# Reading a nanobody interface on MutS

A lone tryptophan sits in a loop of this segment of MutS, the bacterial DNA mismatch repair protein. The site considered here takes in that loop, the neighboring strands and a glutamate-rich helix, and the binder is a nanobody. All structures and effects below are model predictions, plausible but untested by experiment.

Target: MSIQDSEEDQIEYPITSEIDLHTFRPNEVSSLLREYIKECRERDILEIRVIHGKGTGTLREGVHRLLDQMHNEVRSYRLGDETSGSWGATLVMLNRL

Starting nanobody: EVQLLESGGGEVQPGGSLRLSCAASGFTLGNDQLSWYRQAPGKQREWVSIILKGGIILYAESVKGRFTISRDNAKNTLYLQMSSLRAEDTAVYYCARTEKSEDDDGDPNSETYWGQGTLVTVKP

Predicted structure:
């Protein structure tokens, strides 16, 4: 029995993990997200979604500032747009270990 | 009806161990974001440990190496094994389940459902 017969292997752009930050205090986010990114890279999970909400933008800006600092770990990121319905989330592409 | 029910709390000496359970009823835990939080008297609730969708596990720095989160899908139960307990671990412990939702504009959001808590007291 093999799952290789499924269509899952044809997907070039799956979000393979996500984290929801809504319930975390802002001062918890930096260490949490660094640990999450570390664990993702160790597992070869390179396309992740960080859910921060639209709100006032404070959490979003903090997330983006952190990602900008993580040059070795983060290849790129983008905010979701209106066509994706994802302004409450940031899509992150990570560098392979 | 949908419920999360924590149990396993109690009094323990410093250095002791406890295992907390969070039984789900009315739904299947599955692979949603599952977490333990705690709140000590007079303090803000803080996260302790989390199993993310997809199985990645994270621990707060203050509990790393002492606490272990796990899930038993056959029993529909989330666990927190606590060891080397310290007075600062005294708190009401809550389990939580986060599921996907949408805000009023249809954008990605989440809903978090909480248990009622179980008290852990580590004697001074």
């Amino acid at each position: 029995m093999s799952i290789q017969d499924s269509e899952e292997d044809q997907i070039e752009y799956p979000i393979t993990s996500e984290i929801d930050l809504h319930t975390f205090r802002p001062n918890e986010v930096s260490s949490l997200l660094r640990e999450y990114i570390k664990e993702c890279r160790e597992r070869d999970i390179l396309e992740i979604r960080v859910i921060h909400g639209k709100g006032t933008g404070t959490l979003r800006e903090g997330v983006h500032r952190l990602l900008d600092q993580m040059h070795n770990e983060v290849r790129s990121y983008r905010l979701g747009d209106e066509t994706s319905g994802s302004w409450g989330a940031t899509l992150v592409m990570l560098n392979r270990l | 009806e949908v419920q999360l029910l924590e149990s396993g709390g109690g009094e323990v000496q410093p250095g002791g161990s406890l295992r907390l359970s969070c039984a789900a009823s009315g739904f299947t835990l599955g692979n949603d974001q599952l977490s333990w939080y705690r709140q000590a008297p007079g303090k803000q609730r803080e996260w302790v440990s989390i199993i993310l969708k997809g199985g990645i596990i994270l621990y707060a720095e203050s509990v790393k190496g002492r606490f272990t989160i796990s899930r038993d899908n056959a029993k529909n139960t989330l666990y927190l094994q606590m060891s080397s307990l310290r007075a600062e671990d005294t708190a009401v412990y809550y389990c939580a389940r986060t599921e996907k939702s949408e805000d009023d504009d249809g954008d990605p959001n989440s809903e978090t459902y909480w248990g009622q808590g179980t008290l852990v007291t580590v004697k001074p």

Numbering runs sequentially along each chain, with no antibody scheme. Substitutions are always in the binder, and each mutant is compared with the baseline, the best design up to that point.

## CDR3 and its neighbors on the strands and loops

D107R replaces an aspartate that forms a salt bridge with target K54. Taken on its own, it is predicted to favor binding, and it joins the baseline. The arginine lies near the like charge of K54 but pairs with target E82, while binder W114 gains contact with target T23. These gains presumably outweigh the repulsion.

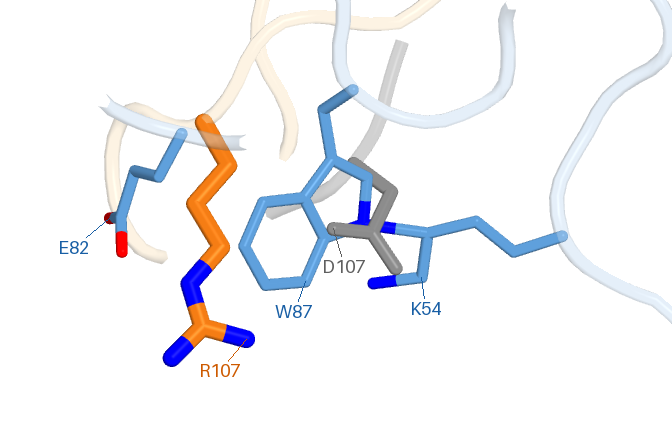
D107R near target K54, E82 and W87, with the old side chain gray, the new one orange and target residues blue. These views use one predicted model apiece and draw its polar contacts as dashes; a bond that most other predictions lack is treated as absent in the text.

Q33K+K100Y changes a glutamine bonded to the backbone of target D20 and a lysine paired with target E18, close to target R49. Predicted binding worsens. Y100 hydrogen-bonds to D20, but K33 hardly reaches it, and the E18 bridge and binder Y37's bond to target T23 disappear. Either substitution could be responsible.

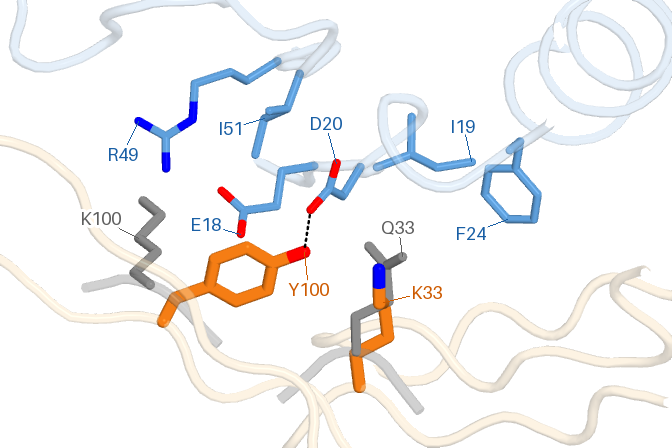
Q33K+K100Y with target E18, D20, R49 and I51.

K100S changes only that lysine, again removing E18's partner. With it in place, the binder is expected to match the baseline, so K100 stays. Serine hydrogen-bonds to target D20 and removes the charge near R49, apparently an even trade for the salt bridge.

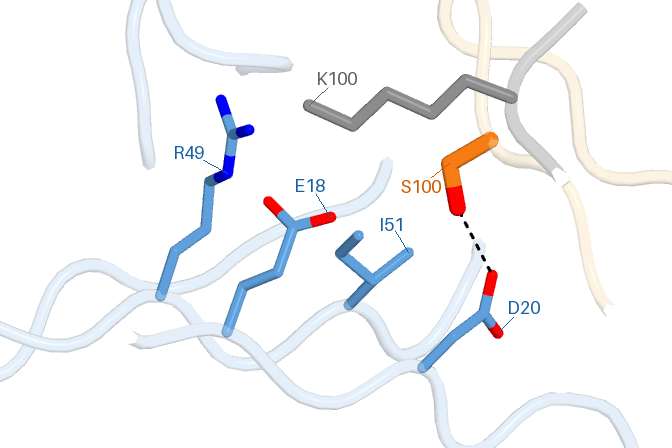
K100S with target E18, D20 and R49.

G54D+P108I alters two residues with no consistent target contact. Taken together, they are predicted to favor binding, and both are kept. D54 hydrogen-bonds to target S17, while I108 rests against target I51 and S86 and pairs backbones with target W87. Unlike proline, isoleucine has a backbone NH to donate, which may help, though neither substitution is tested alone.

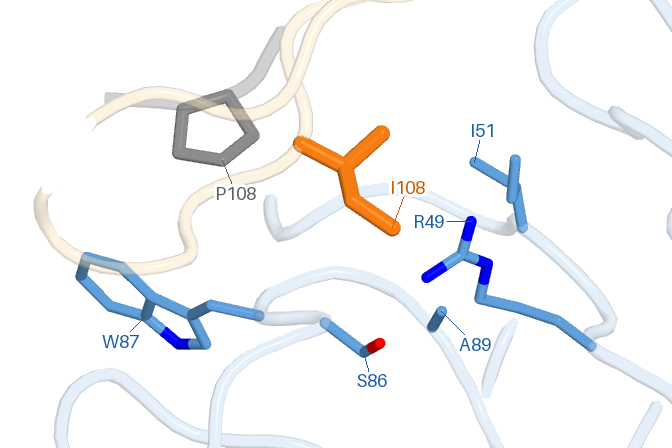
P108I with target I51, S86 and W87.

L58V+S110Y changes a leucine lying against target E35, Y36 and E39, and a serine that bonds to target D20 and touches H22. Here modelled binding worsens. V58 trades E39 for target L32, and Y110 touches target D20, H22 and I51 without the hydrogen bond, a possible source of the penalty.

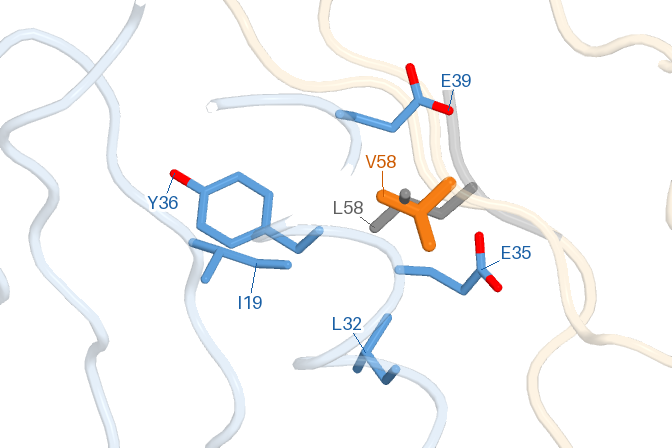
L58V with target L32, E35, Y36 and E39.

S110Y+T112I combines the same serine substitution with one at a threonine touching target T23. With both in place, the binder is predicted to fall far below the baseline. I112 touches target H22 and T23, but Y110 has no D20 contact, and binder K100 loses its bridge to target E18. Suspicion falls on the shared tyrosine.

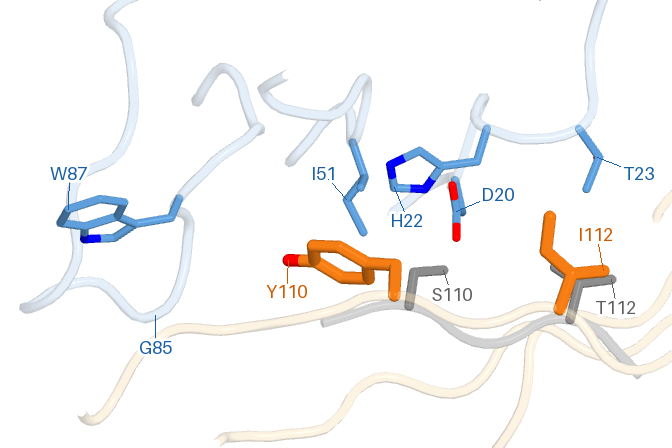
S110Y+T112I with target D20, H22, T23 and I51.

S110Y alone isolates the serine that contacts target D20 and H22. On its own, it strongly disfavors computed binding. The ring reaches target I51, while binder K100 loses I51 and binder I108 loses target S86. Tyrosine probably both sacrifices a well-placed hydrogen bond and crowds its neighbors.

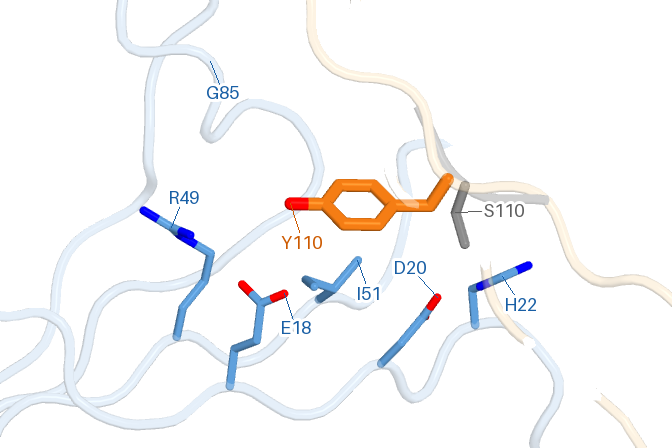
S110Y with target D20, H22 and I51.

T98R lengthens a residue resting on target D20. Predicted binding holds, and T98 stays. Arginine adds a salt bridge to D20 and a hydrogen bond to target H22, but binder S110 loses its H22 contact. That loss and the cost of desolvating a charge may cancel the gains.

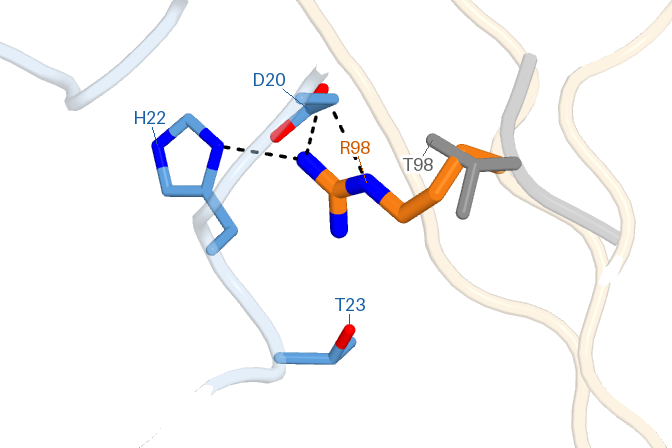
T98R with target D20, H22 and T23.

## The hydrophobic patch and the helix

Q33I+I50V changes the glutamine bonded to target D20's backbone and an isoleucine touching target F24 and L32. This mutant is expected to underperform the baseline. I33 makes no lasting contact, V50 keeps only F24, and framework contacts with target T23, F24 and R25 are lost. Both Q33 mutants lose the Y37 bond, hinting that glutamine helps seat this face, but neither isolates it.

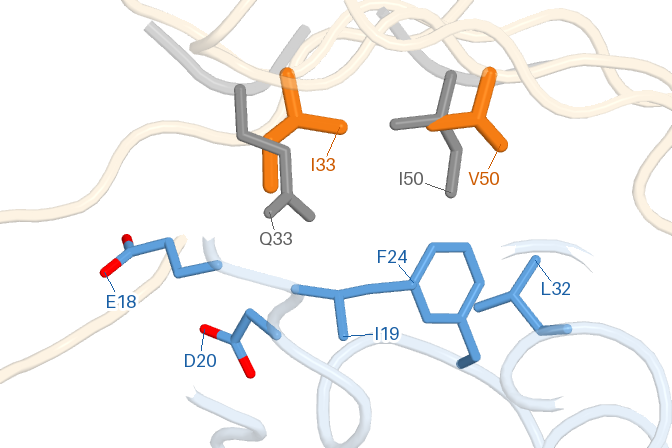
Q33I+I50V with target D20, F24 and L32.

I56D+R107N replaces an isoleucine against target Y36 and R43, and an arginine now lying on target W87. Together they strongly disfavor predicted binding. D56 pairs with R43 but leaves Y36 and sits near the negative target E39, while N107 exchanges W87 for a bond to target K54. Repulsion and lost aromatic contacts are both plausible causes.

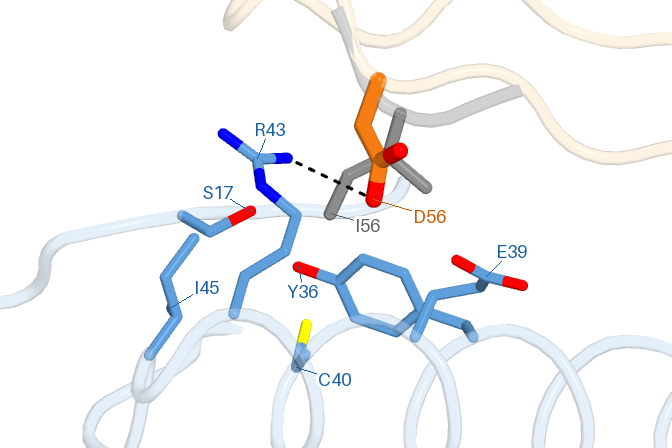
I56D with target Y36, E39 and R43.

L58V alone shortens the leucine on target E35, Y36 and E39. Computed binding holds, and leucine stays. Valine still covers E35 and Y36, which seems sufficient and points to S110Y as the liability in their earlier pairing.

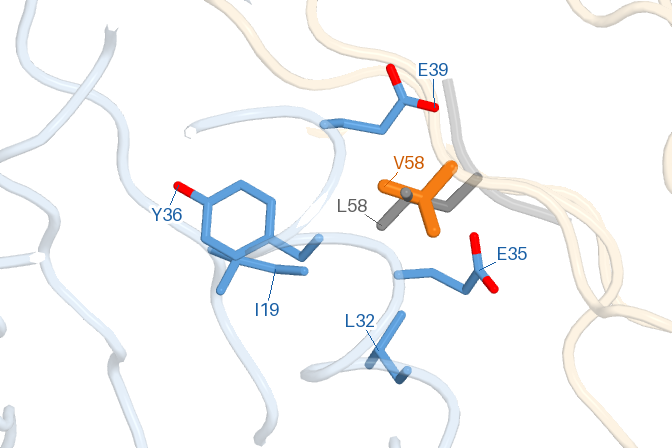
L58V with target E35, Y36 and E39.

## CDR2 and CDR3 along the strands

K100S returns on a baseline containing D54 and I108, where the lysine pairs with target E18, touches I51 and remains near R49. With serine in place, the binder is predicted to outbind the baseline, and the substitution is kept. S100 again bonds to target D20, and this time binder K53 gains contact with E18. That compensation may explain why a previously neutral substitution now helps.

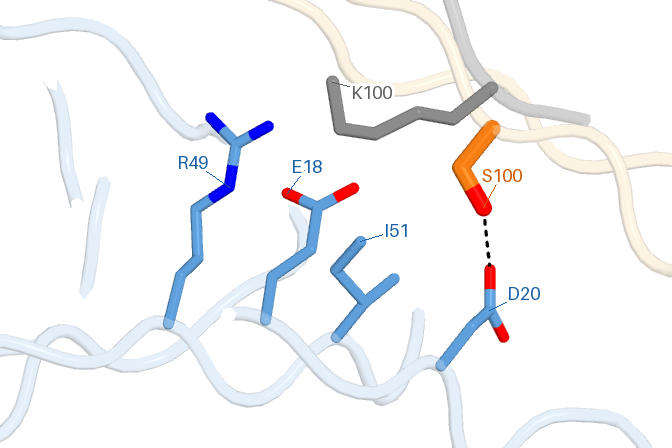
K100S with target E18, D20, R49 and I51.

D54Y+E102R replaces an aspartate bonded to target S17 and a glutamate that engages target R49 and the S86 backbone. The pair disfavors modelled binding. Y54 lies against target T16 and S17, and R102 against target G85. Simple contact seems a poor replacement for the hydrogen bonds and salt bridge.

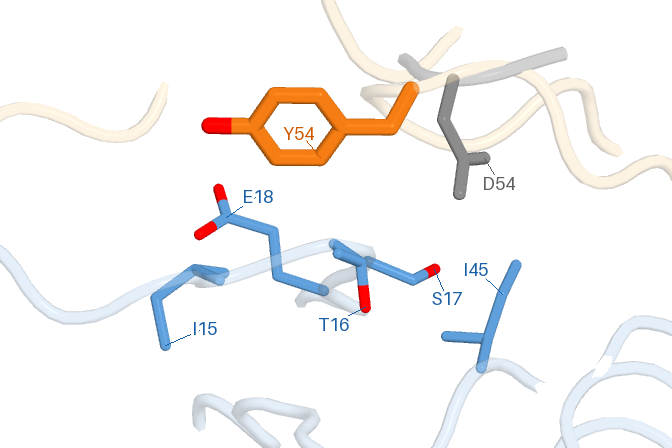
D54Y with target T16, S17 and E18.

D54N+G106W changes that aspartate and a glycine whose backbone bonds to target S86 and W87. Predicted binding worsens. N54 retains the S17 bond, and W106 touches target G85 and keeps the W87 bond, but both it and binder E102 lose their bonds to S86. The disturbed loop or the missing charge could account for it.

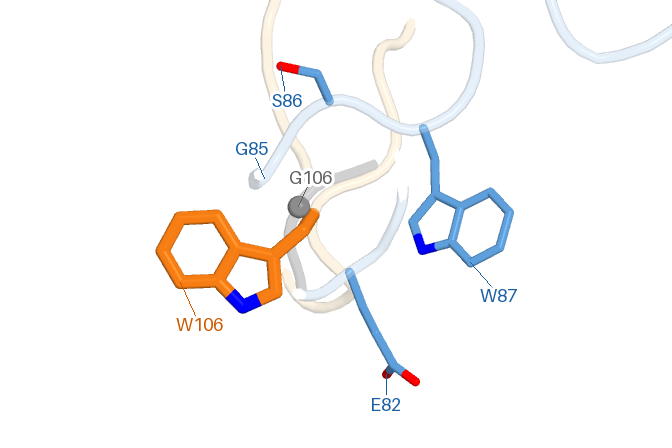
G106W with target G85, S86 and W87.

L52Y+T98N alters a leucine on target I19 and Y36 and the threonine on target D20. With both in place, the binder is expected to trail the baseline by a wide margin. The new residues keep those partners, but binder S100 loses its D20 bond and S110 its packing against target H22. Added bulk may shift the fit, although the contacts do not fully explain so large a drop.

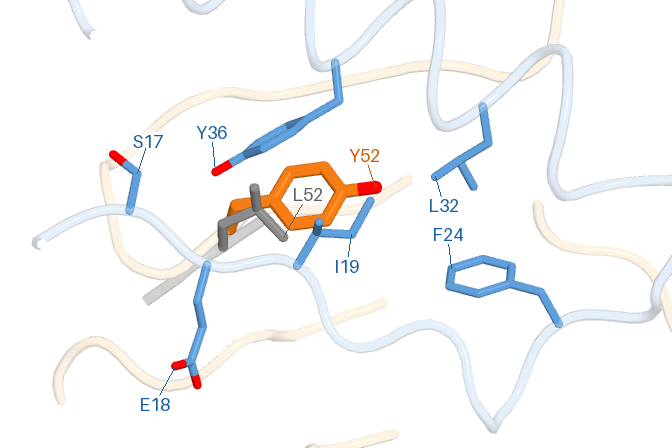
L52Y with target I19, F24 and Y36.

## The tryptophan loop and the helix face

L29V+E102D shortens a leucine with no regular target contact and the glutamate engaging target R49 and S86. Taken together, they appear binding-neutral in the model and are not kept. V29 remains out of contact, and D102 keeps the R49 bridge without the S86 bond, suggesting that charge matters more than reach.

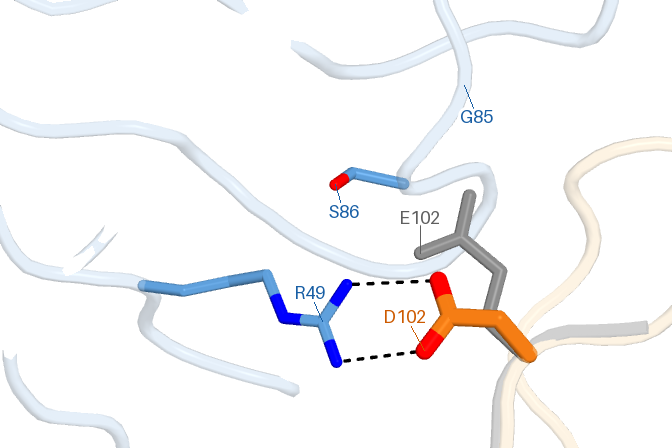
E102D with target R49, G85 and S86.

G106N adds a side chain to the glycine paired with target S86 and W87. Predicted binding holds, and glycine stays. Asparagine loses the S86 bond, keeps the W87 bond, touches target G85 and bonds to the backbone of target E82, apparently a balanced exchange.

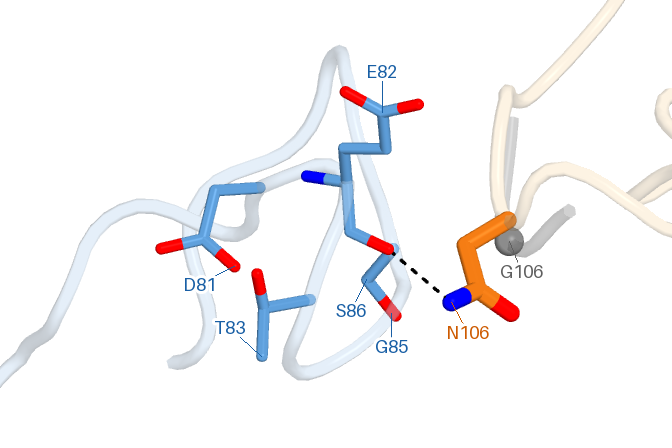
G106N with target E82, G85 and S86.

L58Q puts a polar residue where leucine covers target E35 and Y36. With it in place, the binder is predicted to underperform the baseline. Glutamine touches target L32 and E35 and hydrogen-bonds to E39, but leaves Y36. Since the tolerated valine keeps Y36, nonpolar contact with that ring probably matters more than the new bond.

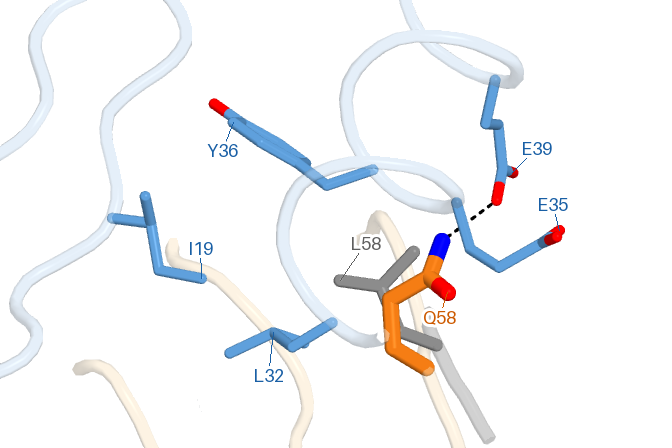
L58Q with target L32, E35, Y36 and E39.

G106F places an aromatic ring at the glycine bonded to target S86 and W87. Taken on its own, it is computed to be binding-neutral and is not kept. Phenylalanine lies against target E82 and G85 and preserves the W87 bond. There seems to be room here, so bulk alone is a doubtful explanation for the D54N+G106W result.

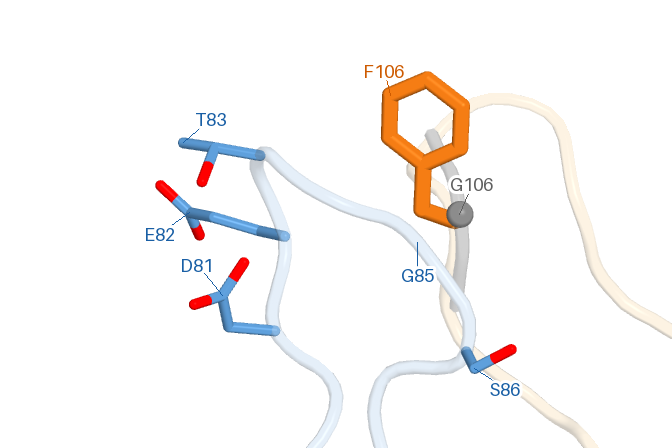
G106F with target E82, G85 and S86.

## What this target asks of a binder

The best design carries G54D+K100S+D107R+P108I. It is predicted to bind far better than the starting nanobody, with a confidently modelled interface.

Final nanobody: EVQLLESGGGEVQPGGSLRLSCAASGFTLGNDQLSWYRQAPGKQREWVSIILKDGIILYAESVKGRFTISRDNAKNTLYLQMSSLRAEDTAVYYCARTESSEDDDGRINSETYWGQGTLVTVKP

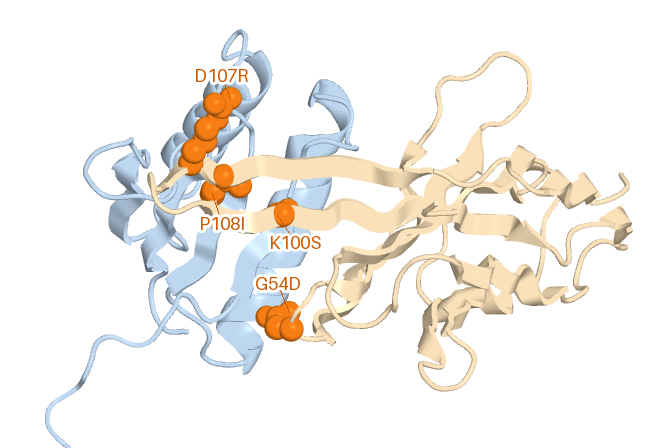
The final complex, with the target pale blue, the binder pale orange and side chains that differ from the start as orange spheres.

Around target D20 and H22, the predictions favor neutral hydrogen-bonding residues: small serines at binder positions 100 and 110, and probably glutamine at 33. Over target I19, F24, L32 and Y36, they favor a nonpolar surface built from binder W47, I50, L52 and L58, with valine tolerated at 58 and I56 alongside on the helix.

At target W87, the favored design pairs backbones through binder positions 106 and 108, with R107 against the tryptophan and I108 on target I51. Polar partners complete the interface: binder K53 for target E18, D54 for target S17, K64 for target E35, and an acid at 102 for target R49.

The predictions argue most directly against tyrosine at 110 and, less strongly, glutamine at 58. Aspartate at 56, tyrosine at 52 and charge reversal at 102 also look risky, though only from paired substitutions. Across this site, the model seldom rewards a new contact that displaces an existing hydrogen bond or nonpolar fit.